Interviewer: The surface this binder covers is a largely helical patch of VapC ribonuclease from Candidatus Lokiarchaeota, with hydrophobic side chains bordered by charged residues and loops.

The target sequence is: MGIFLDSGFFLGFCHPKDKFHEQSLSIFRKMSSGQFGLIYTSNAIITETATLLLVRTNHNMEIIEEFYSLLYGLNKFVRILTWSSEIEEKSWNMFKSVNLNAKSKKEIMSFVDVSNIIFCKEFQIEFMGSFDHHFDGFLKRINS

The starting minibinder, 64 residues long, is: SDDEELERLEREFEEFLREIAESIGSAENPEEKEQLARMLAAFARLFRRVVREEREERERERRQ

How do the two meet?

Designer: Two binder helices lie against the patch, which includes the target's F13, L25, F28 and F77. Every structure and outcome here comes from computational prediction, with no experimental confirmation. Each variant is made from, and compared with, the incumbent, the best design so far.

Interviewer: The binder's own F13, in its first helix, rests against target L25. Is F13I expected to keep, gain or lose binding?

Designer: Likely to lose it. Isoleucine makes no lasting target contact, perhaps because it lacks the ring's reach.

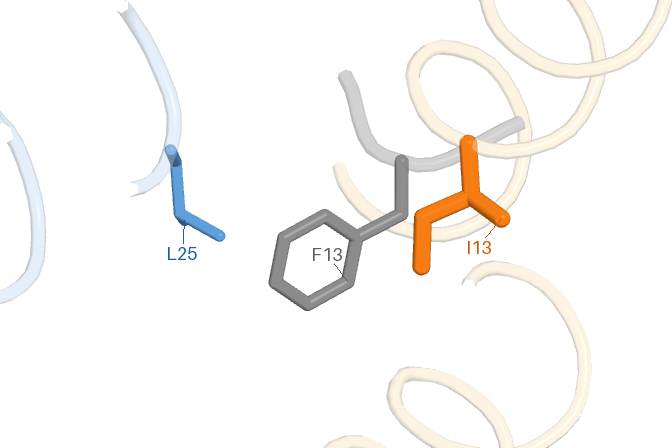
F13I is shown beside target L25, with the old side chain gray, the new one orange and target residues blue. Dashes in these pictures mark polar contacts in a single prediction; a bond that most other predictions lack is treated as absent in the text.

Interviewer: Binder F16, in the same helix, touches target F28 and R29. Does F16Y leave binding better or worse?

Designer: Neither; predicted binding is about equal. Tyrosine keeps target R29 and trades F28 for L25, so the added hydroxyl seems tolerated.

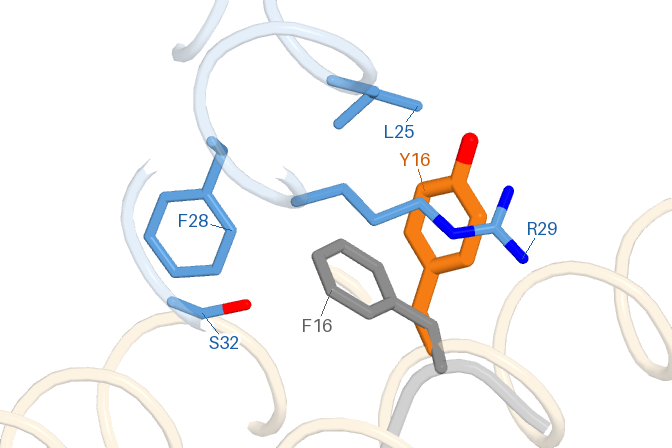
F16Y is shown with target L25, F28, R29 and S32.

Interviewer: Would F16N, replacing that same ring against target F28 and R29, bind less well?

Designer: Yes, less well in the prediction. Asparagine hydrogen-bonds to target R29, while binder I20 picks up target F28 and binder E57 forms a salt bridge with target K17. These apparently cannot replace a large hydrophobic side chain. The starting design remains the incumbent.

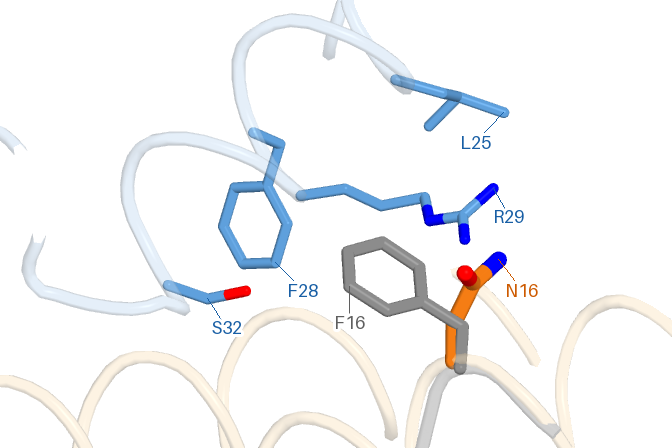
F16N is shown with target L25, F28, R29 and S32.

Interviewer: In the second helix, binder F43 lies against target F28. Should F43L keep, gain or lose binding?

Designer: It is likely to gain, and it becomes the incumbent. Leucine still touches target F28, so the contacts don't explain the gain. A smaller, more flexible side chain may fit more easily.

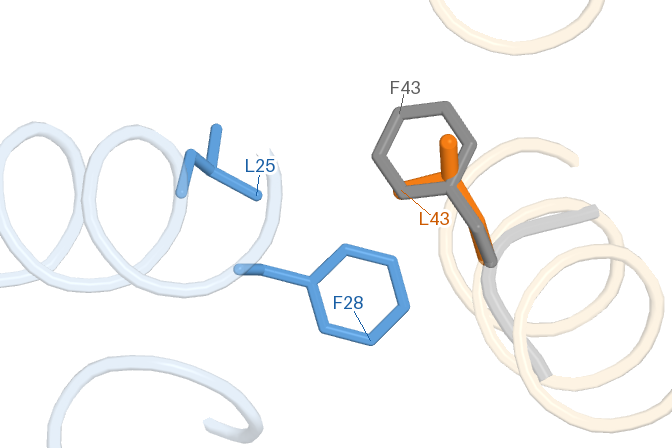
F43L is shown with target L25 and F28.

Interviewer: Binder Q35, earlier in that helix, hydrogen-bonds to the backbone of target G37 and touches target I39. Is Q35V better or worse?

Designer: Neither, as modelled. Valine only grazes target F77, and binder R38 loses its contact with that residue. The hydrogen bond appears dispensable.

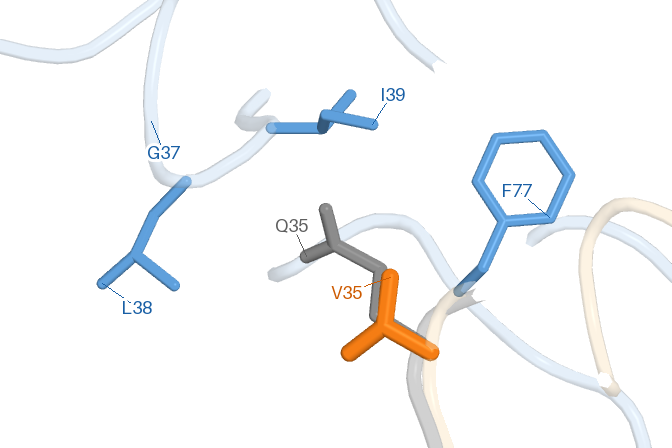
Q35V is shown with target G37, L38, I39 and F77.

Interviewer: Binder L46, also in the second helix, sits against target F13. Would L46M bind less well?

Designer: No, it is expected to bind about as well. Methionine keeps target F13 and reaches H21. Other contacts come and go, including a new hydrogen bond from binder E53 to target N60, without net benefit.

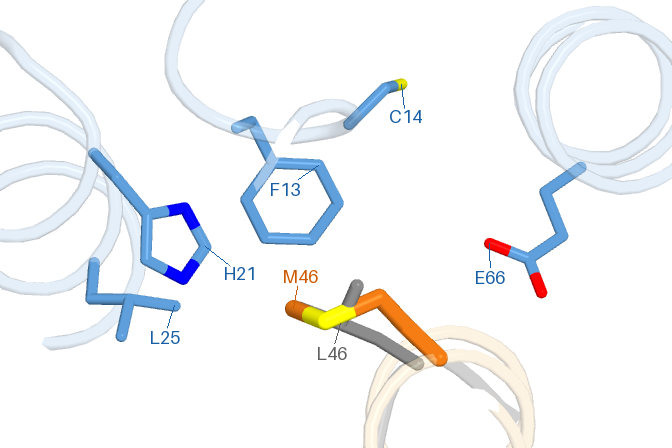
L46M is shown with target F13, C14, H21, L25 and E66.

Interviewer: Binder L36, early in the second helix, touches target S32. Is L36F expected to keep, gain or lose binding?

Designer: Likely to keep it. The ring spreads across target S32, S33 and G34, and binder S23 gains a hydrogen bond to the backbone of target S32. Such small residues probably offer a ring little to bury.

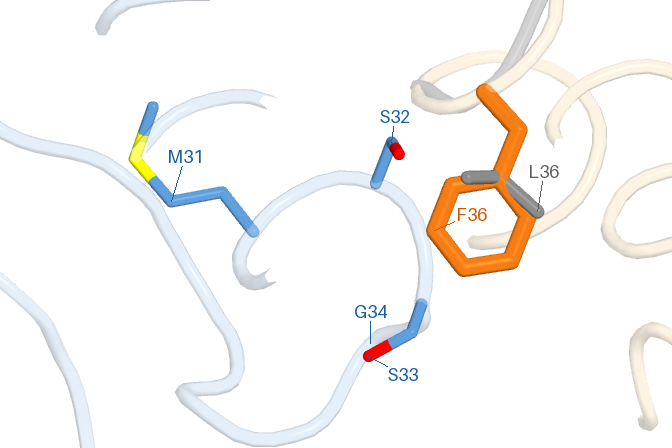
L36F is shown with target M31, S32, S33 and G34.

Interviewer: Farther along, binder R49 hydrogen-bonds to the backbone of target C14, lies against target E62, I63 and E66, and forms a salt bridge with E66. Does R49Q leave binding better or worse?

Designer: Far worse, by prediction. Glutamine only brushes those residues, losing both the hydrogen bond and the salt bridge. Binder R45 pairs with target E66 instead and binder Q35 gains contacts, without making up the loss. This acidic site probably needs arginine's length and positive charge.

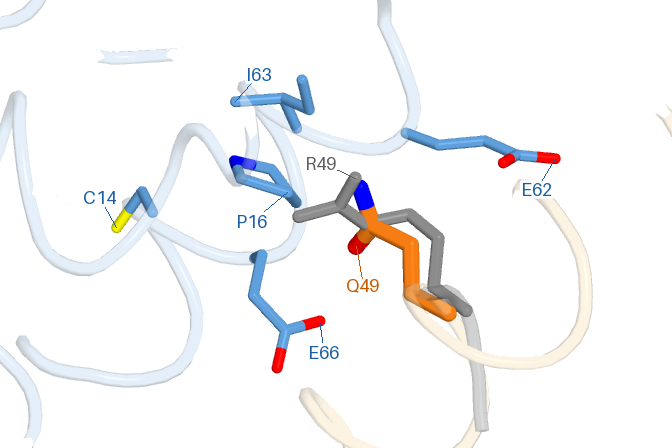
R49Q is shown with target C14, P16, E62, I63 and E66.

Interviewer: One helical turn away, binder R45 also rests on target E66. Would R45N bind less well?

Designer: No, about as well in the model. Asparagine hardly reaches target E66. This arginine has no salt bridge in the incumbent, which may explain why it is replaceable.

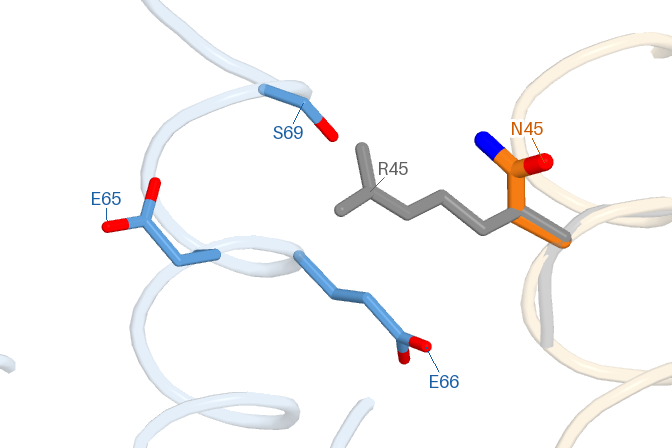
R45N is shown with target E65, E66 and S69.

Interviewer: In the incumbent, which still carries only F43L, binder F13 has no stable target contact. Should F13Y keep, gain or lose binding?

Designer: It is likely to gain, making F43L+F13Y the incumbent. Tyrosine has no stable target contact either, but binder L43 now meets target F13 and binder F47 meets target L25, while binder R38 leaves target F77. I infer an indirect effect, perhaps on how the helices settle.

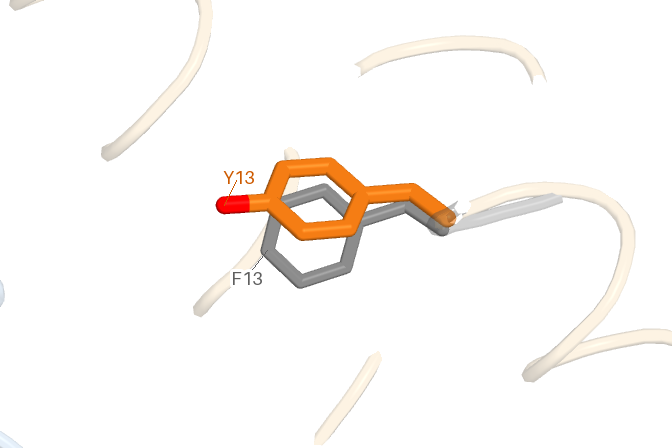
F13Y is shown with no target residue close enough to draw.

Interviewer: Binder Q35 still hydrogen-bonds to the backbone of target G37. Is Q35K better or worse?

Designer: Predicted to be far worse. The binder can no longer be placed reliably, so there are no contacts to interpret. Since valine is tolerated here, the lost hydrogen bond is an unlikely sole cause. Positive charge near target R79 could be responsible.

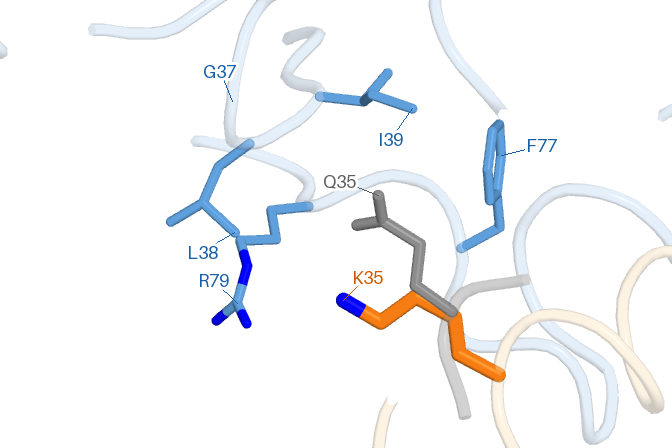
Q35K is shown with target G37, L38, I39, F77 and R79.

Interviewer: Binder E32, near the start of the second helix, has no regular partner on the target. Would E32L bind less well?

Designer: No, computed binding is about the same. Leucine reaches target G34, G37, L38 and I39, and binder I20 and S23 gain contacts. However, binder F16 loses target F28, and binder R38 loses its packing against target N75 and K76. Gains and losses may cancel.

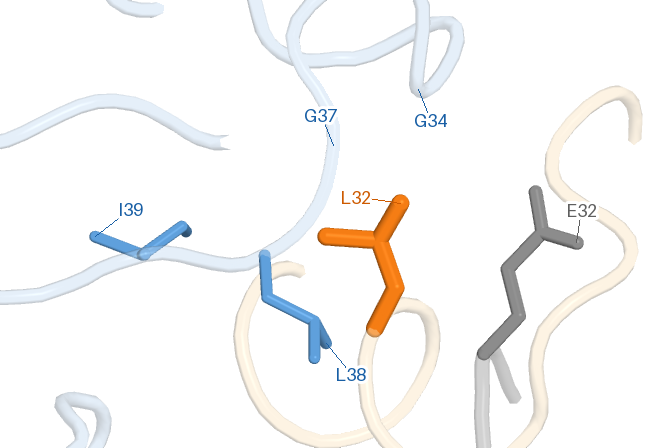
E32L is shown with target G34, G37, L38 and I39.

Interviewer: Binder F16 now touches target L25, F28 and R29. Is F16I expected to keep, gain or lose binding?

Designer: Likely to keep it. Isoleucine touches the same residues, with some contacts shifting elsewhere. Alongside the tyrosine and asparagine results, this suggests that hydrophobic bulk matters here more than an aromatic ring.

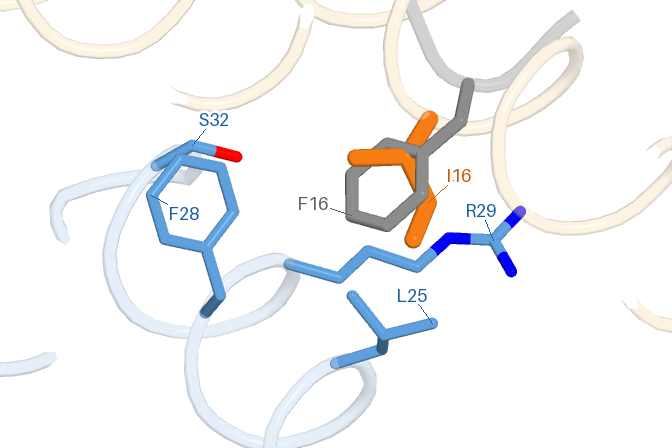
F16I is shown with target L25, F28, R29 and S32.

Interviewer: Binder L43 lies against target F13 and F28. Does L43F, restoring the original residue, leave binding better or worse?

Designer: Far worse in the prediction. Phenylalanine keeps only target F28, while binder F16 loses target L25 and binder I20 loses target S32. The larger ring may hold the first helix away from the surface. Tyrosine at binder position 13 does not make up for it.

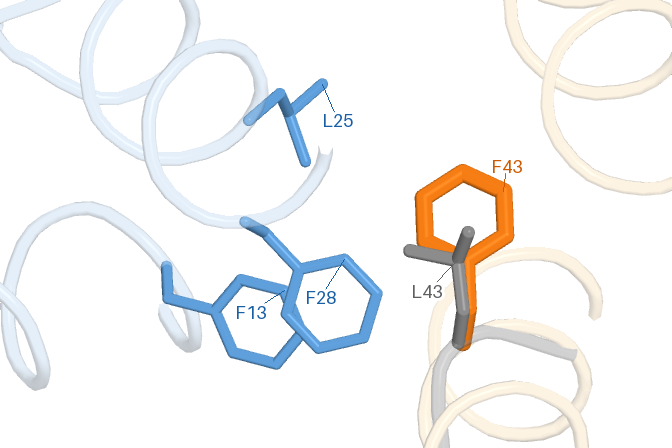
L43F is shown with target F13, L25 and F28.

Interviewer: Binder N29, in the loop between the helices, makes no sustained target contact. Would N29D bind less well?

Designer: No, it is modelled to bind about as well. Aspartate also stays clear of the target, so its charge probably matters little.

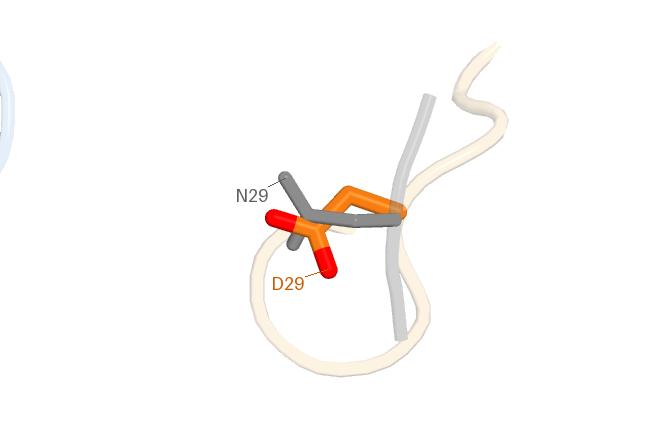
N29D is shown with no target residue close enough to draw.

Interviewer: Binder A41, in the second helix, just grazes target N75. Should A41G keep, gain or lose binding?

Designer: Likely to keep it. Glycine grazes the same residue, while binder R38 gains target F77 but approaches the similarly charged target K76. The methyl group seems to contribute little.

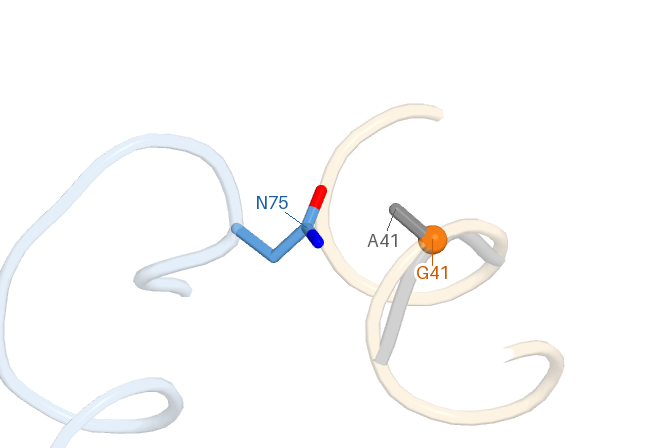
A41G is shown with target N75.

Interviewer: Which design is best overall?

Designer: F13Y+F43L, with no other change carried forward. It is predicted to bind far better than the start, and its interface is modelled with confidence.

Its sequence is: SDDEELERLEREYEEFLREIAESIGSAENPEEKEQLARMLAALARLFRRVVREEREERERERRQ

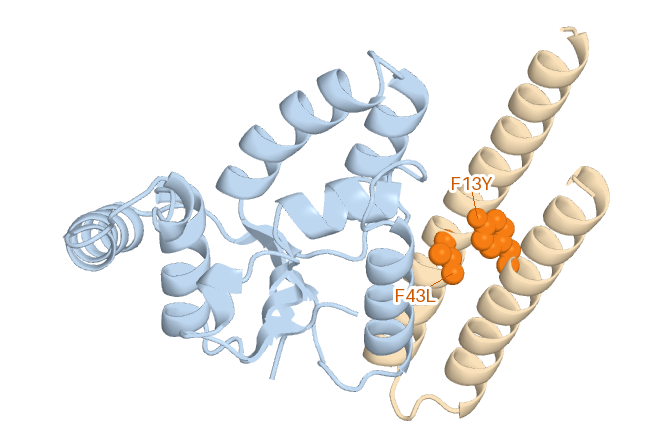
The whole final complex is shown with the target pale blue, the binder pale orange, and binder Y13 and L43 as orange spheres.

Interviewer: What does this target want from a binder?

Designer: The predictions favor a well-fitted hydrophobic center. That means leucine at binder position 43, against target F13 and F28, and a sizeable hydrophobic side chain at binder position 16, over target L25, F28 and R29. Binder M39 also sits in this center, though no variant tests it. At the acidic edge they favor arginine at binder position 49, reaching target E66 and the backbone of C14. Tyrosine is favored at binder position 13, apparently for indirect support.

On the binder, they argue against isoleucine at 13, asparagine at 16, lysine at 35, phenylalanine at 43 and glutamine at 49. Extra contacts from binder positions 32, 36 and 46 bring no predicted gain, so fit at the center and the salt bridge at the edge appear to count for more than covering additional surface.